# Reshaping a minibinder's interface with archaeal Spt5

The target is the archaeal transcription elongation factor Spt5.

Target sequence: MPDKPQTQLYAVKVTNGQEKTVAEMLADKAKIEHISVLAILAPSELKGYIIIESVNPHMVDELIRGVRYARERVQGTVSPQEVEHYLETKPAIEGLTEGTLVDVVAGPFKGMQAKVVRVDTSKEEVTIEILEAAFSLPITVHADYVREVKGAN

Starting binder: MTREEAREIARRMRREHPGMELLFPLFFPKNRLLFVAFKDKDDYYVFVVTDDGEVFRIEAESEEQAYLAIAFLLGVDPDFVRERVEDFFELLQ

Co-folded model of the target and the binder:
């Protein structure tokens, strides 16, 4: 992050099963009370914790104070590598087969759902069909630009 | 991305796809999106280039379908896209 204050990643203990709820409550509080935090992450694979990116731990402590289901900040910081592990299925192309439901995570189609139509392992590309379009819209993208949606047939 | 940067990107893409016929580049500065359309025999491709340099390739079966895809992305009427392509050809010389 060039040209920005150095930030750190902090883990906050939360009530099991309330990770998403706490993240939403903290995001709302940060907005309403103008508390400066950069990101709040609730990785589905990290039970009982959420991750907050901030310039210092005091801002995190202020943010979680009085928030239901938020317990305490874990001492120390979390490495970016550990967070990347929780946020993604690292091999972008692995697990992407014809028929797989994906979210587009980059570019102008970001936030749209699509279905994999073809996979080109040698180029690390996938061709996807945008589900939101009322017409056929096949798009070829690098596999890094999509993320598998768990629980789809 | 600036209009000058978009023009340079379009020129580079033409060089990178010498076997395809360039149909048009369209740059939308408010959206910060560059569209570069090519034809390869009976197949049509629209490359979408973002401000971050990401490239997406849209497959279309006709020039009309290419306009529809661009319009979908921009949230505009396909006739708007067609008019911008026609304006581009009048300026191309």
């Amino acid at each position: 992050m060039p040209d920005k204050p150095q930030t750190q990643l902090y883990a906050v203990k939360v009530t099991n099963g309330q990770e998403k709820t706490v993240a939403e409550m903290l995001a709302d509080k940060a907005k309403i009370e103008h508390i400066s935090v950069l990101a709040i992450l609730a990785p589905s694979e990290l039970k009982g914790y959420i991750i907050i990116e901030s310039v210092n731990p005091h801002m995190v402590d202020e943010l979680i104070r009085g928030v239901r289901y938020a317990r305490e900040r874990v001492q120390g910081t979390v490495s970016p590598q550990e967070v990347e592990h929780y946020l993604e299925t690292k091999p972008a192309i692995e697990g992407l087969t014809e028929g797989t439901l994906v979210d587009v995570v980059a570019g102008p189609f970001k936030g749209m759902q699509a279905k994999v139509v073809r996979v080109d392992t040698s180029k690390e590309e996938v061709t996807i069909e945008i589900l939101e379009a009322a017409f056929s819209l096949p798009i070829t993208v690098h596999a890094d630009y999509v993320r598998e949606v768990k629980g789809a047939n | 991305m600036t209009r000058e940067e978009a023009r340079e990107i379009a020129r580079r893409m033409r060089r990178e796809h010498p076997g395809m016929e360039l149909l048009f580049p369209l740059f939308f500065p408010k959206n910060r999106l560059l569209f570069v359309a090519f034809k390869d025999k009976d197949d049509y491709y629209v490359f979408v280039v973002t401000d971050d340099g990401e490239v997406f390739r849209i497959e279309a079966e006709s020039e009309e379908q290419a306009y529809l895809a661009i319009a979908f992305l921009l949230g505009v009427d396909p006739d708007f896209v067609r008019e911008r392509v026609e304006d581009f050809f009048e300026l191309l010389q």

Every structure and binding effect described here is predicted by computation, and none is measured.

## Strand 4 and helix 2

Trial 1 makes two edits, R57F and F72L. On binder strand 4, Arg57 forms a salt bridge with target Glu125 and pairs backbones with Thr140. On helix 2, Phe72 lies against target Met112, Glu132, Ala133, Phe135 and Leu137. Against the starting design, the template until a variant beats it, predicted binding is far worse. No reliable pose emerges, and the two edits' effects cannot be separated.

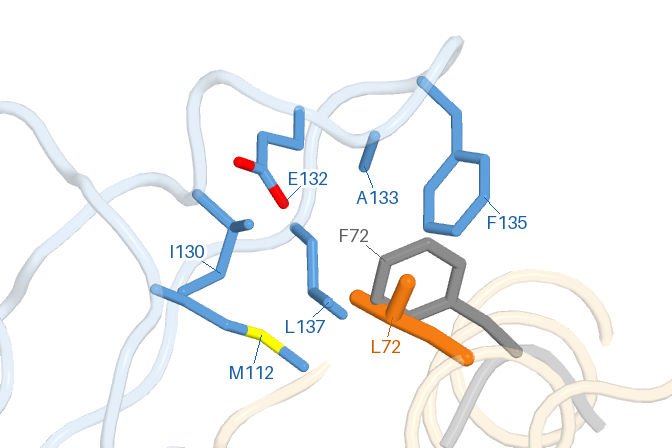
F72L, with the old side chain gray, the new one orange, and target residues including Met112, Phe135 and Leu137 blue. The close-ups each come from a single predicted structure, whose polar contacts are dashed; only those that persist from model to model count as bonds in the text.

Trial 2 tries R57K, changing the partner of target Glu125 while keeping its charge. The edit spares predicted affinity. Lys57 loses the salt bridge but keeps its packing and backbone hydrogen bond with target Thr140, suggesting that the bridge matters little. Arg57 stays.

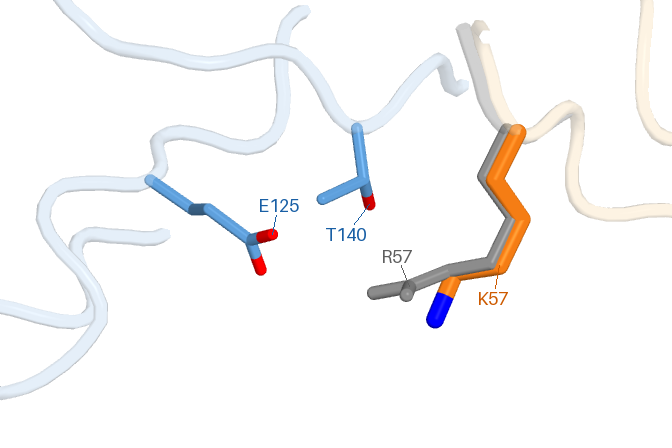
R57K beside target Glu125 and Thr140.

Trial 3, F56N, replaces a ring nestled among target Ala106, Gly107, Pro108, Phe109, Ile139, Val141 and Tyr145. As far as modelled binding goes, F56N is severely detrimental. The variant cannot be placed with confidence. A small, polar asparagine probably cannot cover this broad hydrophobic patch.

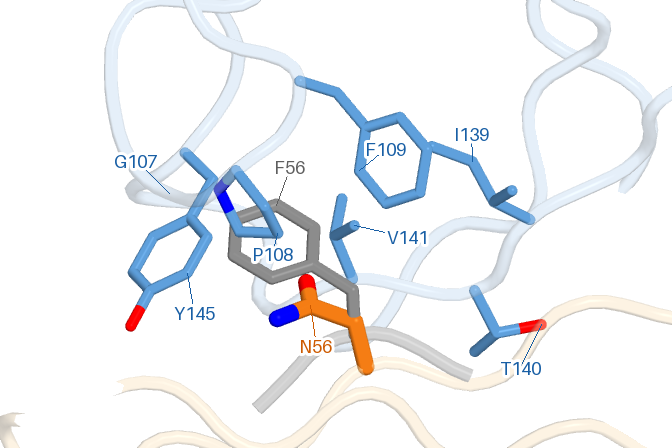
F56N among target residues including Pro108, Phe109, Ile139 and Tyr145.

Trial 4, L73F, enlarges a helix 2 residue touching target Pro108 and Phe109. According to the prediction, the variant binds worse than the template. Phe73 keeps both partners, while binder Thr50 gains contact with target Pro108 and binder Ile58 loses target Phe109. The bulkier ring may disturb the packing around it.

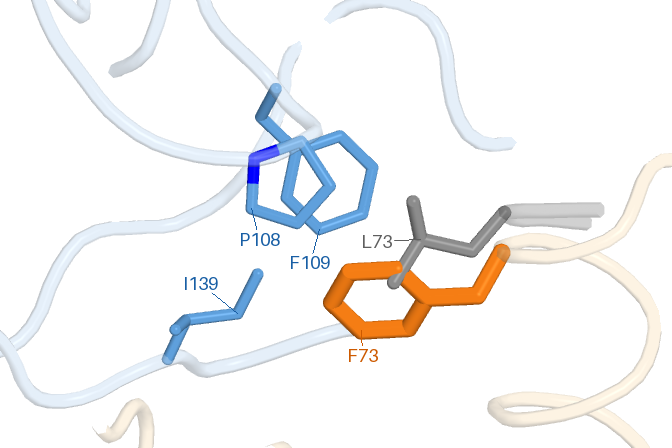
L73F beside target Pro108, Phe109 and Ile139.

Trial 5 combines F72A and L73W, shrinking the residue by target Met112 and Phe135 and enlarging the one by Pro108 and Phe109. Relative to the template, the computed interaction is much weaker, with no dependable pose. Lost hydrophobic contact and crowding could both contribute.

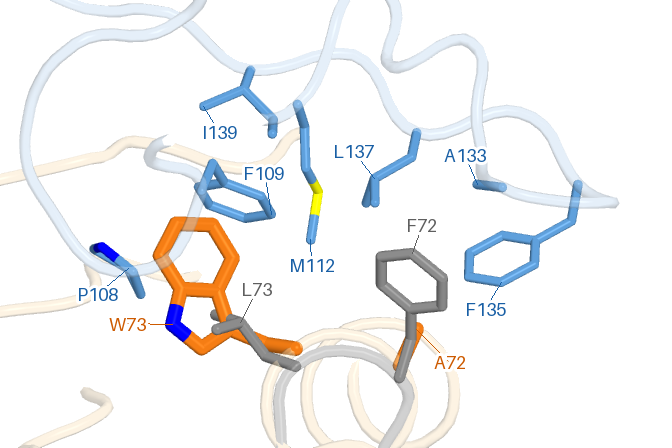
F72A and L73W laid onto the earlier pose, near target Pro108, Phe109, Met112 and Phe135.

Trial 6, L68K, puts a charge where a helix 2 leucine rests on target Phe135. Compared with the template, its predicted binding is better, so L68K is carried forward. Lys68 touches the same ring, and the contacts do not explain the gain. Lysine's carbon chain may preserve the packing while its charged tip reaches water.

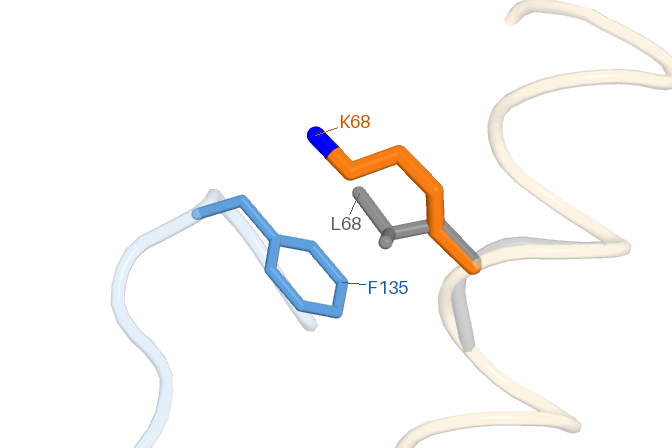
L68K beside target Phe135, with the old binder laid onto the new pose.

Trial 7 pairs E59D with F72L. Binder Glu59 forms a salt bridge with target Arg118 and a backbone hydrogen bond with Pro138, while binder Phe72 covers the patch around target Met112. The pair compromises predicted affinity. Asp59 keeps both links and, along with binder Arg57, gains a hydrogen bond to target Thr140, but Leu72 reaches only target Phe135. Lost packing is a plausible cause, though neither edit is tested alone.

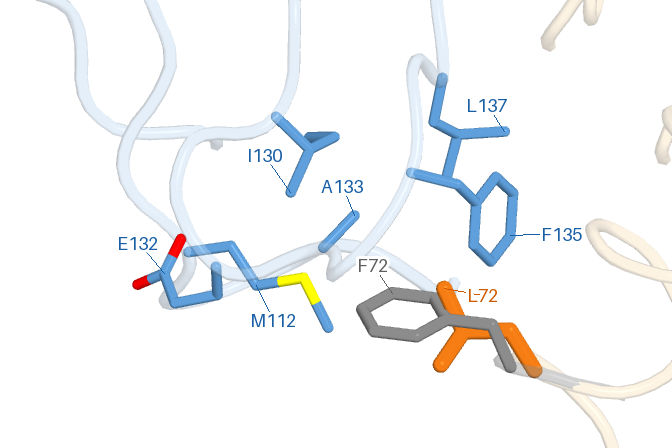
F72L facing target Met112, Ile130, Glu132, Ala133, Phe135 and Leu137.

Trial 8, L73E, swaps the leucine against target Pro108 and Phe109 for an acid. For predicted binding, the edit is highly detrimental, and no trustworthy pose results. Burying a carboxylate against nonpolar rings likely strips away its water without supplying a partner.

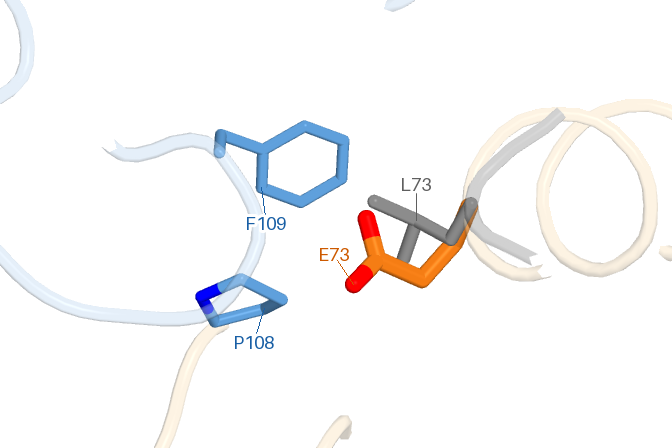
L73E beside target Pro108 and Phe109.

## The outer helices and the rim of the interface

Trial 9, F88Q, alters a helix 3 residue with no lasting target contact. The variant is predicted to bind about as well as the template. Gln88 also makes no stable contact, which probably explains the indifference, and Phe88 stays.

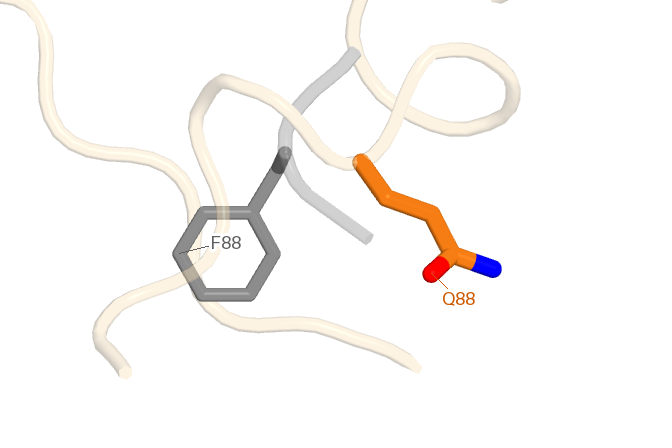
F88Q, with the old binder laid onto the new pose and no target residue close enough to draw.

Trial 10 joins R12W and E54H. Arg12, on binder helix 1, has no regular target partner. Glu54, on strand 4, hydrogen-bonds to the backbone of target Gly107 and leans on Tyr145. The edits make the modelled interaction weaker than the template's.

Trp12 now touches target Met25, and His54 meets target Ala106, Gly107 and Tyr145, hydrogen-bonding to the tyrosine. Binder Glu5 gains a salt bridge with target Arg68, but binder Glu16 comes close to target Asp28. That repulsion may offset the gains: added contacts need not mean a better design.

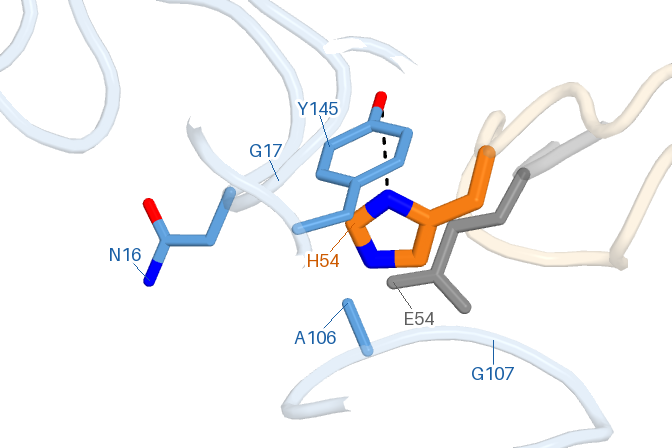
E54H near target residues including Ala106, Gly107 and Tyr145.

Trial 11 makes D51Y and R57E. In this template, binder loop residue Asp51 has no consistent target contact, while Arg57 rests on target Thr140 and pairs with its backbone. Set against the template, the variant's computed binding is worse. Tyr51 finds no partner, and Glu57 keeps only the backbone bond. Binder Leu33 loses target Pro108, and binder Glu54 loses its bond to target Gly107. Repulsion from target Glu125 might shift the strand, although D51Y could share the blame.

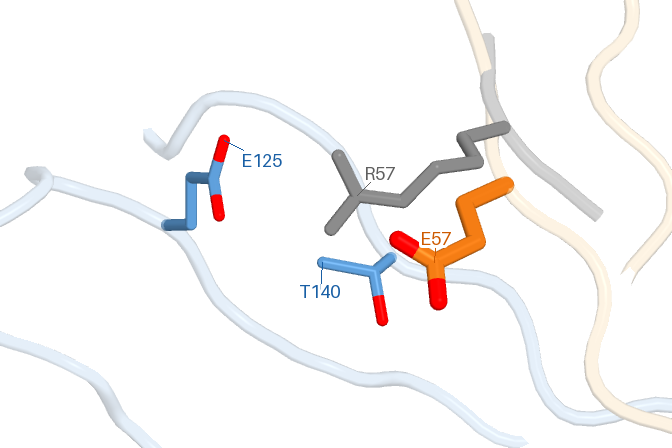
R57E beside target Glu125 and Thr140.

Trial 12, Q65H, changes a helix 2 residue that hydrogen-bonds to the backbone of target Ser136. The edit boosts predicted affinity and joins the template. His65 keeps that bond and also settles against target Phe135 and Ser136. Its flat, polar ring seems to suit a loop offering both an aromatic surface and an accessible backbone.

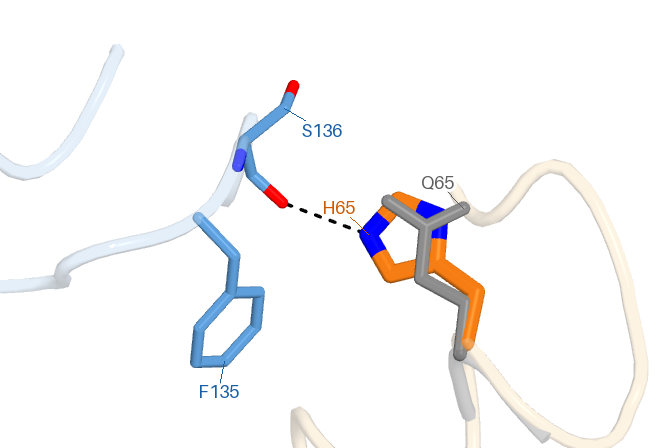
Q65H beside target Phe135 and Ser136.

## Strand 4, its preceding loop and helix 1

Trial 13 combines D52E and E54M. Binder Asp52 has no persistent target contact, and Glu54 engages target Gly107 and Tyr145. Where predicted binding is concerned, the pair is beneficial, and both edits enter the template.

Glu52 makes a backbone hydrogen bond with target Thr15. Met54 gives up the old hydrogen bond and packs against target Ala106, Gly107 and Tyr145. Binder Glu5 gains a salt bridge and Asp51 a backbone hydrogen bond, both with target Arg68, while binder Thr50 reaches target Pro108. Flexible methionine may suit this largely nonpolar surface, and the loop may sit better, but neither edit can be credited alone.

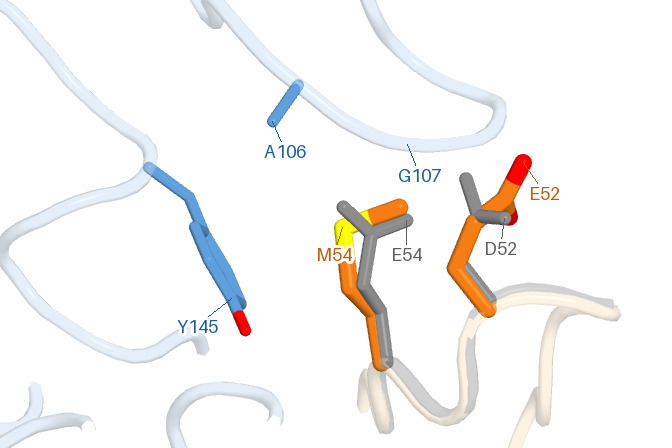
E54M and D52E with target Ala106, Gly107 and Tyr145, the old binder laid onto the new pose.

Trial 14, R57V, shortens the side chain that touches target Glu125 and Thr140. The expected interaction is neither appreciably stronger nor weaker than the template's. Val57 retains only the backbone bond to target Thr140, again suggesting that arginine's side-chain contacts are dispensable. The template keeps Arg57.

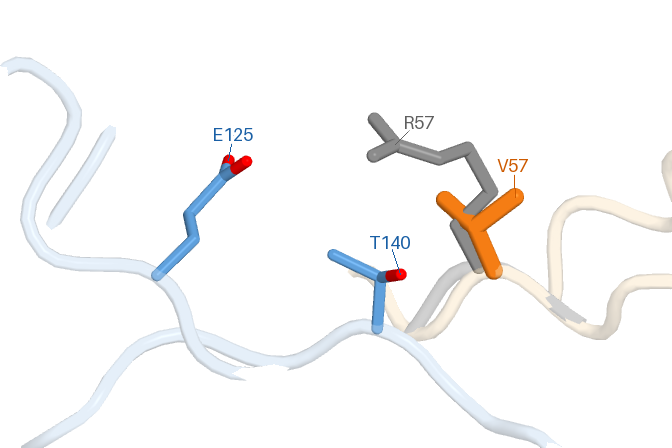
R57V beside target Glu125 and Thr140.

Trial 15, E16S, removes a helix 1 charge that has no steady partner on the target. Predicted binding is judged about equivalent to the template's, and the edit is not kept. Ser16 is likewise unengaged, so there is probably little to gain or lose.

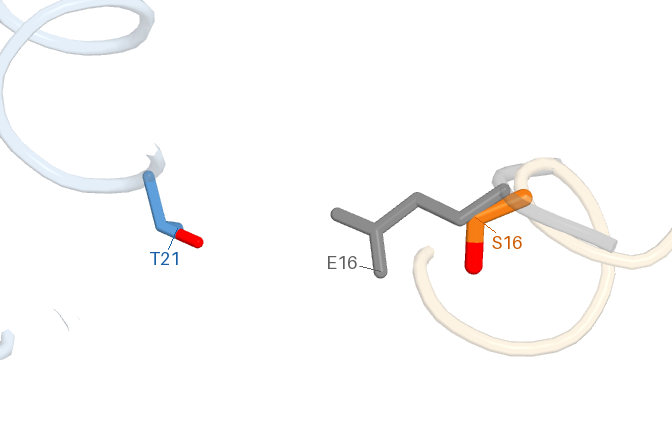
E16S near target Thr21.

Trial 16 makes M1Y and E52R. Binder Met1 only grazes target Arg68, and Glu52 has its backbone bond with target Thr15. The pair sharply compromises predicted affinity. Neither new residue holds a target contact, and binder Glu5 and Asp51 lose their links to target Arg68. A positive charge in this acidic loop may repel that arginine, though M1Y may also contribute.

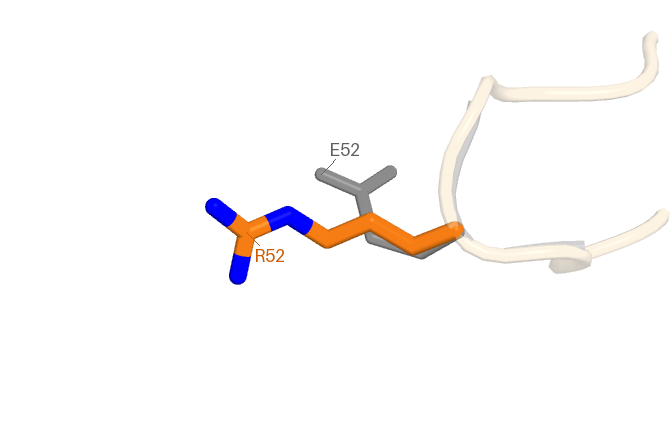
E52R, with no target residue close enough to draw.

## The whole interface

The best design comes from trial 13 and carries D52E, E54M, Q65H and L68K. It is predicted to bind far better than the start, with a confidently modelled interface.

Final binder: MTREEAREIARRMRREHPGMELLFPLFFPKNRLLFVAFKDKDDYYVFVVTDEGMVFRIEAESEEHAYKAIAFLLGVDPDFVRERVEDFFELLQ

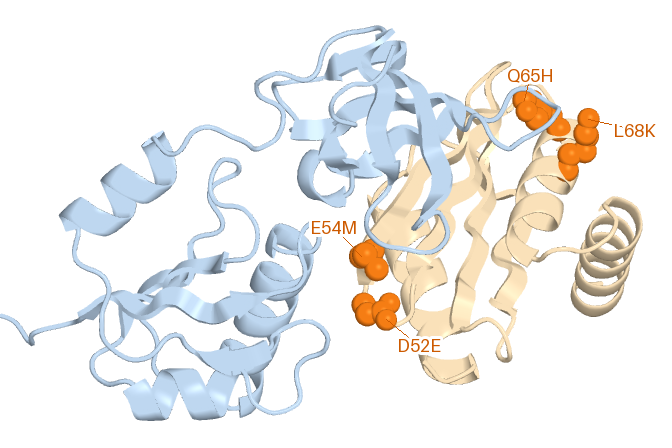
The final complex, with the target pale blue, the binder pale orange and the changed side chains as orange spheres.

The predictions favor a hydrophobic center on the binder: Phe56 over the patch around target Pro108 and Ile139, Leu73 against target Pro108 and Phe109, and probably Phe72, which is only changed alongside other edits. Beside it, strand 4 pairs backbones with target Pro138 and Thr140, and binder position 57 accepts arginine, lysine or valine.

At the rim, they favor binder His65 and Lys68 against target Phe135, and Met54 together with Glu52, with binder acids Glu5 and Asp51 facing target Arg68. They disfavor a small polar residue at binder position 56 and extra bulk or an acid at 73. Less certainly, since the evidence comes from paired edits, they argue against a smaller side chain at 72, a negative charge at 57 and a positive charge at 52.